Engineer: The site offers an exposed strand edge that needs hydrogen-bond partners, beside an oily surface that needs shielding from water. It belongs to a glycerol-3-phosphate dehydrogenase NAD-dependent N-terminal domain-containing protein from Bilateria, and a 90-residue minibinder has to meet both needs.

The target sequence is: MSFKTKTPLKVAIIGSGNWGSAIAKIVGVNAAKYEEFDYTVKFWVLDETIDGRKLTEIINTQHENVKYLPGHKLSVNVVAVPDLVETAKDADILIFVLPHQFIRRTVDTLAGKIKPSAFAISLIKVG

The starting binder is: GTVRVTFIVEVPEGVDAEEIARESLVILKWLMKELFPESTEEQRRRKVRRIEAALREFLERLKAVAEASRGLPPDDVPWVPGEITLPMAQ

A model of the two together, with the target as the first chain:
């Protein structure tokens, strides 16, 4: 039984390199702690093949980005999704962790396909 | 090194962007706590205060642009950027 007065906010992370995976680890742990946020954190991961297995499959079964953040566990609520639109379409908060040169193309792909209320943050590590 | 934080908002009719922005600030606070291991706790709190100020300023500018653009077609409303940079080690 739930007496919630509003729907928990959904967070999606767009970009899966070293920096994006570090952010996904932090966001995943914390989103699971607070009822203001939906338990599931979607994590957009380009679906590379690592030794015959899809990286998204590896992340979703072993909870480790073996390519970009090896040796670090992601919490089970971080769900790797290979499709960009499926990752982003239901998000209330989008965290872009892509190199600057890819952001415009990504935003163009998402145009008209995300919630009108979505708030986006871009976090670019420089240097 | 530094981290560049950019705020990107489409603010549709009938949505409280300020509430969603406040929850985005909560996420940024989680990140400040753990993404800057070389910073002291005081330096991390300073980063939080800088982000809070930047976000508040951004939302005020967004509101001002929305008011000044009243009656304009949606495509003619100017885009309002928000950006702040944070040192990794300070």

Analyst: The binder's first strand pairs with that edge, and its first helix covers the oily surface. Every structure and change in binding here is computed, not measured.

Engineer: Assess whether the binder mutation L35H damages binding.

Analyst: It does; predicted binding suffers badly. Binder L35, in the first helix, rests against target W19 and I26, whereas the mutant cannot be placed reliably. Histidine is probably too polar for that patch. The start remains the running best.

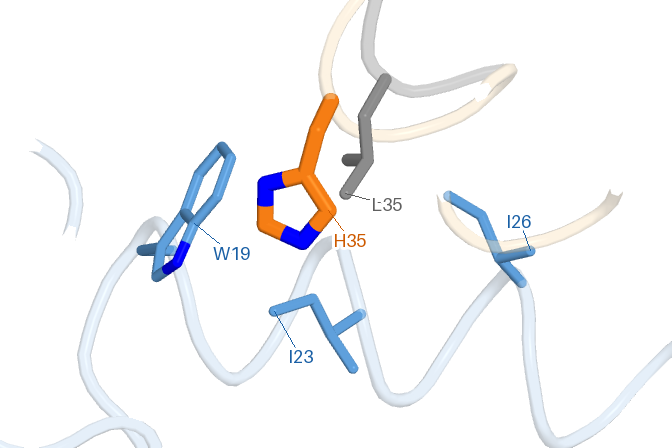
L35H overlaid on the earlier pose, with the old side chain gray, the new one orange and target W19, I23 and I26 blue. Only one of the repeated predictions is pictured each time, with dashes for its possible hydrogen bonds; only those that persist from model to model count as bonds in the text.

Engineer: How does E34S compare with the running best in affinity?

Analyst: It is predicted to fall far short. Binder E34, on the same helix, leans on target I26, and with serine no dependable arrangement emerges. Glutamate's carbon stem may provide cover that serine is too short to give.

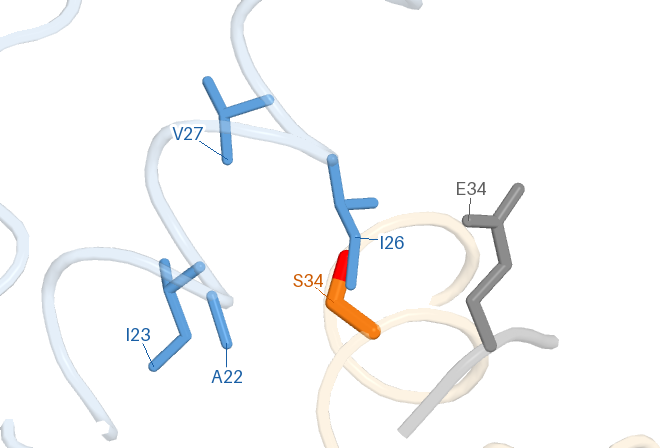
E34S overlaid on the earlier pose, near target A22, I23, I26 and V27.

Engineer: Is this binder improved by S24R?

Analyst: It appears not; modelled binding worsens sharply. The binder's small helical S24 sits against target F119. The mutant's placement is uncertain, but a long, charged arginine plausibly fits poorly there.

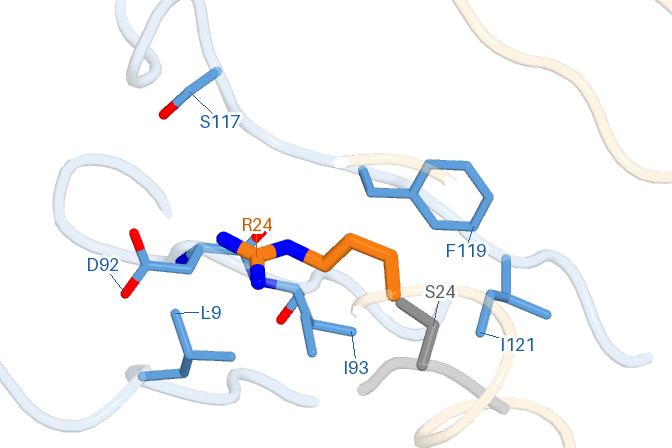
S24R overlaid on the earlier pose, near target I93, F119 and I121.

Engineer: True or false: the L28Y mutant binds less tightly than the running best.

Analyst: True, it is predicted to bind far less tightly. Binder L28 reaches from the helix to target I121, while tyrosine yields no convincing complex. Its bulk or its hydroxyl may be hard to bury. The start still stands.

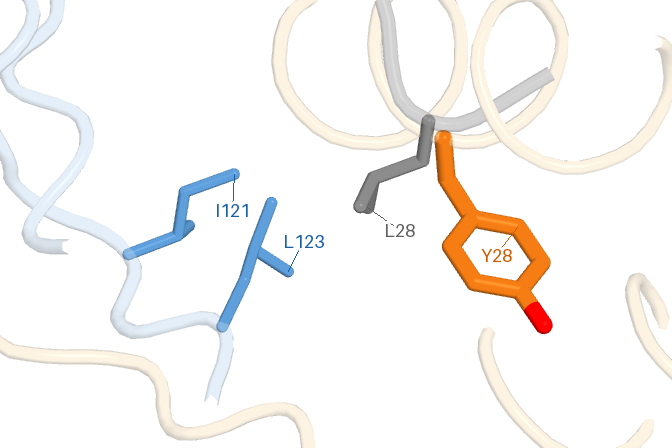
L28Y beside target I121 and L123.

Engineer: Would T2A likely compromise the binder's hold?

Analyst: Unlikely; the hold is expected to tighten. Either residue, early in the binder's first strand, makes a backbone hydrogen bond with target V126, and binder R4 now also lies against V126. Removing threonine may let the strand settle better. T2A is carried forward.

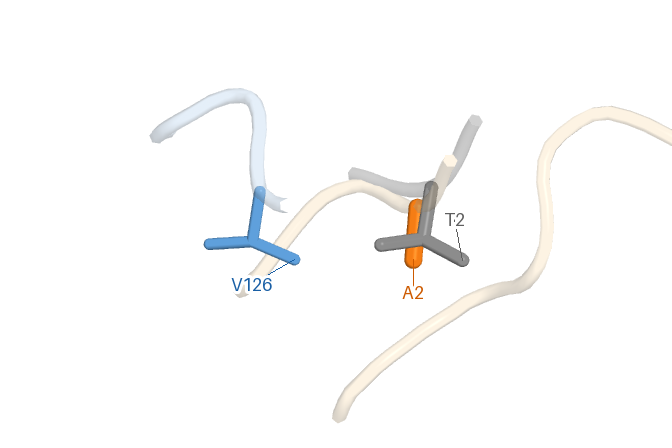
T2A beside target V126.

Engineer: Assess whether A2V damages binding.

Analyst: It doesn't; computed binding is stable. The backbone bond to target V126 persists, though binder V3 loses target L123 and binder R4 loses target V126. Valine is shaped like threonine, so alanine's advantage over threonine may come from shedding the hydroxyl. Alanine stays.

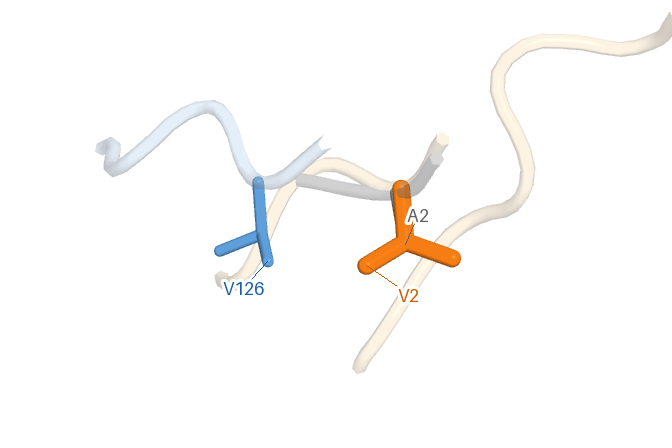
A2V beside target V126.

Engineer: How does the E10R mutant compare with the running best?

Analyst: It outperforms it by a wide predicted margin. Binder E10, in a loop, hydrogen-bonds to the backbone of target G112, whereas arginine only grazes target P116. Binder F7 shifts from target F119 to I121, and binder R22 gains a salt bridge with target E36 while nearing the like-charged target K6. Binder E23 and S24 lose target F37 and F119, respectively. The benefit may lie in this wider rearrangement. E10R is kept.

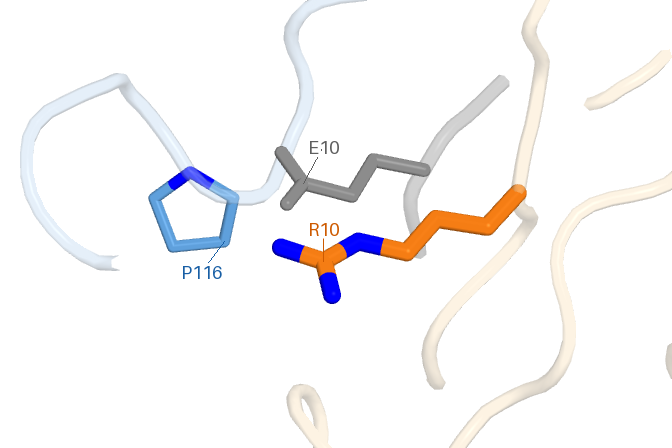
E10R near target P116, with the earlier binder overlaid on the new pose.

Engineer: Is the binder improved by I8V?

Analyst: It appears not; predicted binding worsens. Binder I8, on the pairing strand, touches target F96 and A120. Valine keeps the backbone bond to A120 but loses both side-chain contacts, suggesting that isoleucine's extra carbon supplies useful reach. The new contacts of binder F7 and R22 also go. Isoleucine stays.

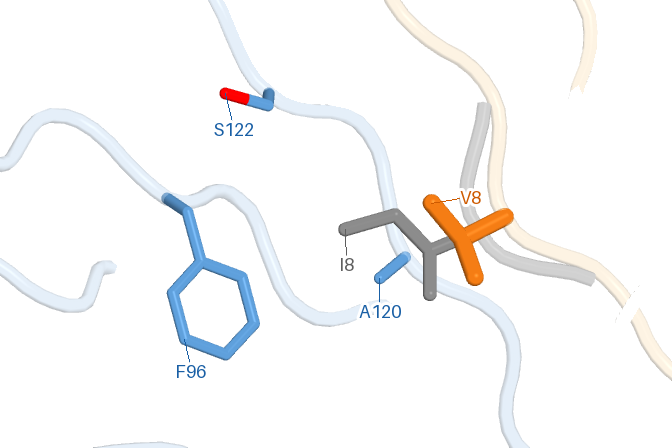
I8V with target F96, A120 and S122.

Engineer: True or false: the E19N mutant binds less tightly than the running best.

Analyst: False; modelled binding is roughly equal. Binder E19, in the first helix, forms a salt bridge with target K6, which asparagine merely brushes. The bridge seems to add little, perhaps because water competes for both charges. The mutation is not kept.

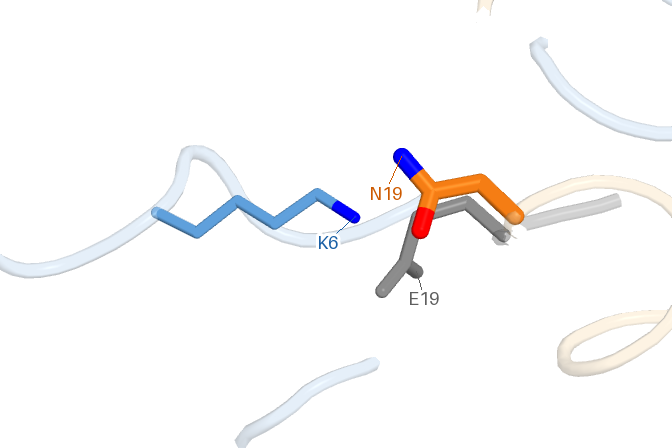
E19N beside target K6.

Engineer: Would W30K likely compromise the hold?

Analyst: Yes, severely, by prediction. The binder's helical W30 spreads across target V27, N30, Y34 and F37. Lysine keeps target N30 and Y34, hydrogen-bonding to the latter, but loses the others, and contacts shift elsewhere. Putting a charge into this largely nonpolar patch is a likely cost. Tryptophan stays.

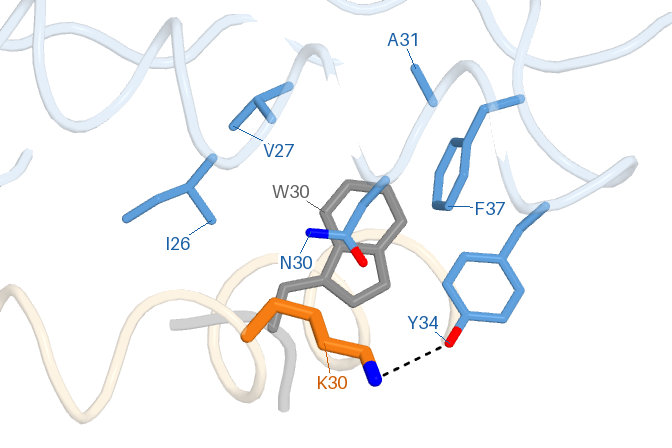
W30K among target V27, N30, Y34 and F37.

Engineer: Assess whether A2G damages binding.

Analyst: It doesn't; predicted binding holds steady. Glycine preserves the strand's bond to target V126, which suggests that this binder position works mainly through its backbone. The running best keeps alanine.

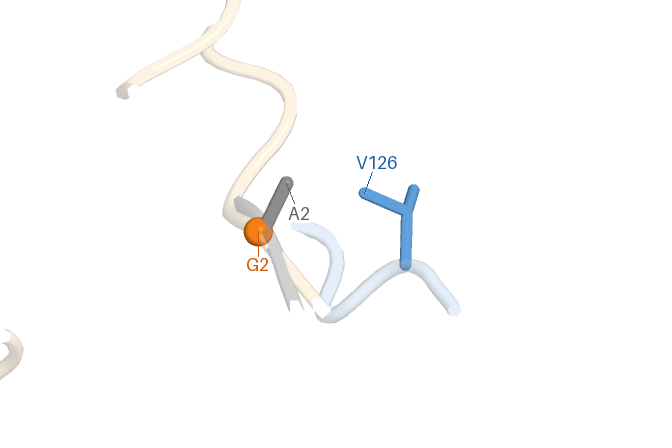
A2G beside target V126.

Engineer: I would like to know how E23I compares with the running best in affinity.

Analyst: It comes out ahead in the predictions. The binder's helical E23 forms a salt bridge with target K6, but lies against target L9 and F119 and near the negative target E36. Isoleucine gives up the bridge and nestles among target L9, F37, I93 and F119. It probably suits this oily pocket better while removing a repulsion. Other contacts shift too, with binder W79 reaching target I114. E23I joins T2A and E10R.

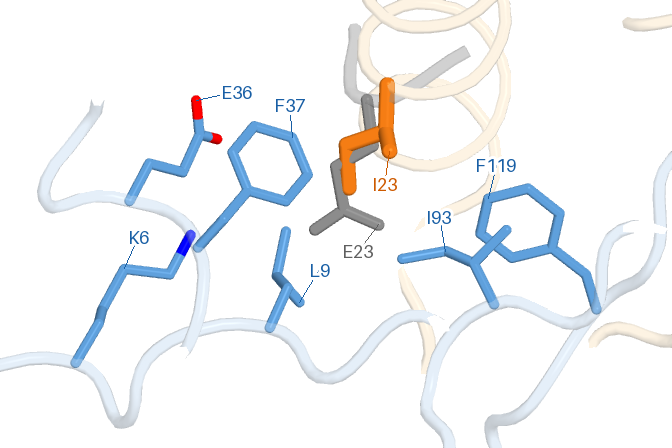
E23I with target K6, L9, E36, F37, I93 and F119.

Engineer: Is this binder improved by W30T?

Analyst: It appears not; computed binding hardly changes. On the binder helix, threonine retains target N30 and gives up V27, Y34 and F37. The large ring thus seems dispensable, pointing to charge as lysine's problem. The running best is unchanged.

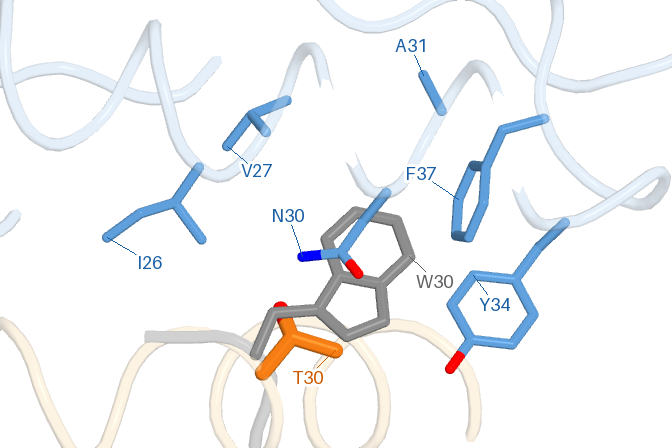
W30T among target V27, N30, Y34 and F37.

Engineer: True or false: the E34D mutant binds less tightly than the running best.

Analyst: False; predicted affinity is about the same. Binder E34 now lies along target W19, A22 and I26. Aspartate keeps I26 and hydrogen-bonds to W19. Given the serine result, this helix position may need a carboxylate, or simply more reach than serine has. Glutamate stays.

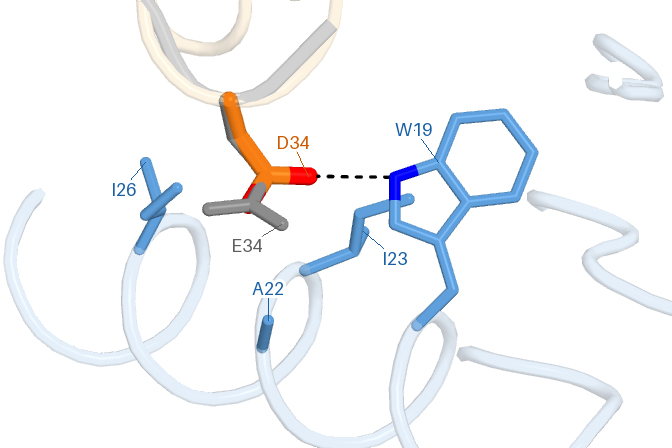
E34D with target W19, A22, I23 and I26.

Engineer: Would W30L likely compromise the hold?

Analyst: Unlikely; the modelled hold stays much the same. Of tryptophan's partners, leucine keeps only target N30, while binder I27 picks up target I121. Again a smaller, uncharged residue seems sufficient on this turn of the helix. It is not adopted.

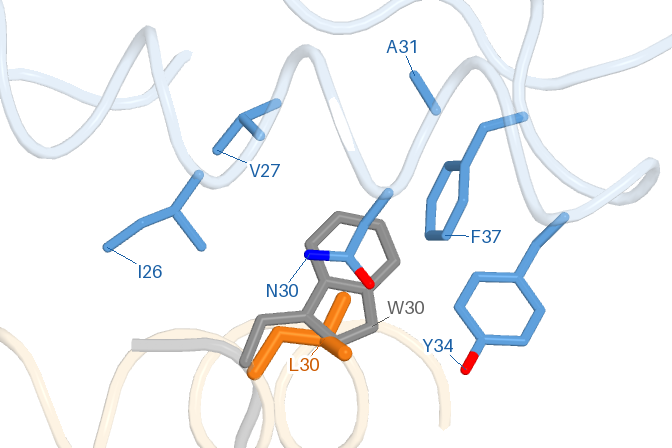
W30L among target V27, N30, Y34 and F37.

Engineer: Assess whether V3E damages binding.

Analyst: It does; predicted binding suffers greatly. Binder V3, on the pairing strand, lightly touches target W19, I124 and V126, and glutamate only skims V126. Farther along, binder I8 loses its side-chain contact with target A120. These changes hardly explain so large a drop, though a charge among nonpolar neighbours may be costly. Valine stays.

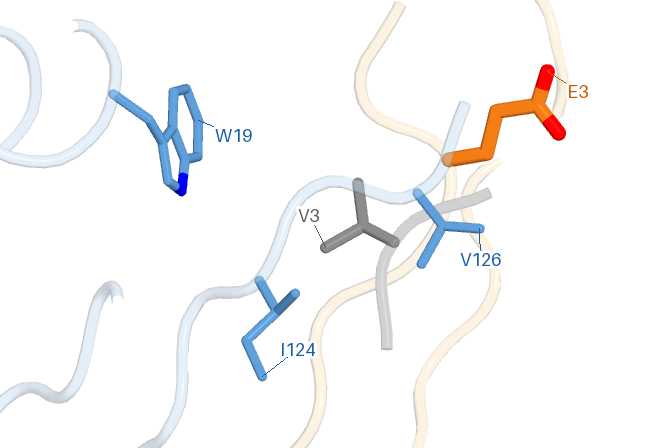
V3E with target W19, I124 and V126.

Engineer: How does the W30Y mutant compare with the running best?

Analyst: It matches it closely in predicted affinity. Tyrosine reaches from the helix to target N30 and Y34 but loses V27 and F37, consistent with a position that accepts varied neutral side chains. Tryptophan is retained.

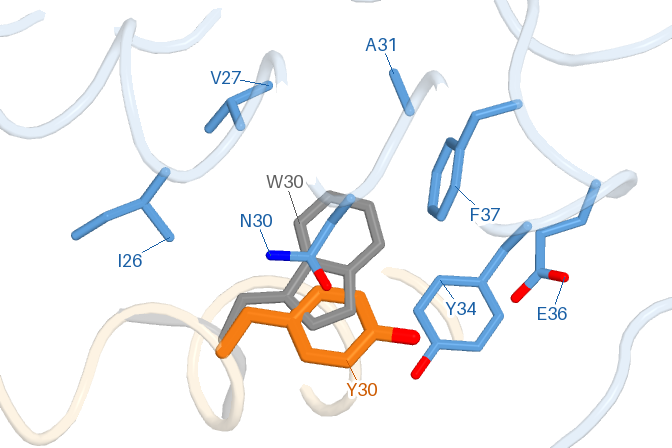
W30Y among target V27, N30, Y34 and F37.

Engineer: Is the binder improved by L28F?

Analyst: It appears not; expected binding is about level. Binder L28 now only brushes target I121 and L123. Phenylalanine meets both more fully, but binder L35 loses target L123 and binder M88 loses target K125. A ring evidently fits this helix position, so tyrosine's hydroxyl may be its liability, although that mutant has a different background. Leucine stays.

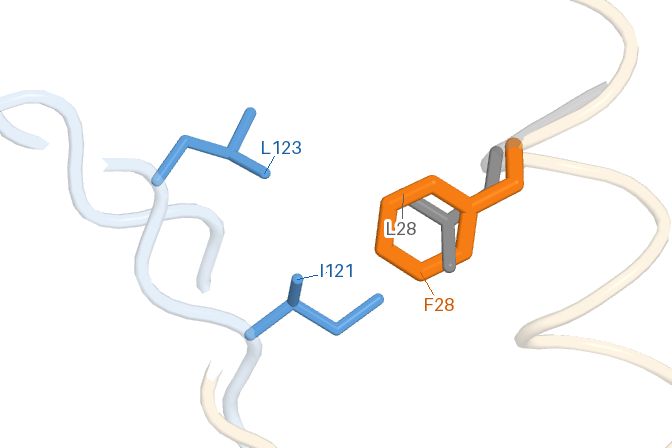
L28F beside target I121 and L123.

Engineer: Which design is best overall?

Analyst: The one carrying T2A, E10R and E23I. It is predicted to bind far better than the start, with a confidently modelled interface in which binder R10 rests on target P116 and hydrogen-bonds to its backbone.

Its sequence is: GAVRVTFIVRVPEGVDAEEIARISLVILKWLMKELFPESTEEQRRRKVRRIEAALREFLERLKAVAEASRGLPPDDVPWVPGEITLPMAQ

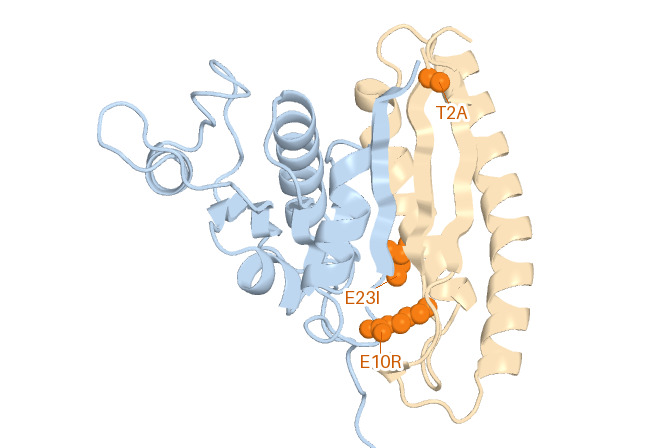
The whole final complex, with the target pale blue, the binder pale orange and the side chains changed from the start as orange spheres.

Engineer: What does this target want from a binder?

Analyst: The predictions favor a strand whose positions 2, 4, 6 and 8 pair by backbone with target V126, I124, S122 and A120. On that binder strand, they prefer alanine, valine or glycine to threonine at 2, and isoleucine to valine at 8. In the following loop, arginine does much better than glutamate at 10.

On the binder helix, they favor nonpolar isoleucine at 23 for the pocket around target F119, small serine at 24, leucine or phenylalanine at 28, an acidic residue at 34 and leucine at 35. Position 30 accepts several uncharged residues, and the salt bridge from 19 seems optional.

They disfavor new charges at binder positions 3, 24 and 30, polar rings at 28 and 35, and shortening 34 to serine.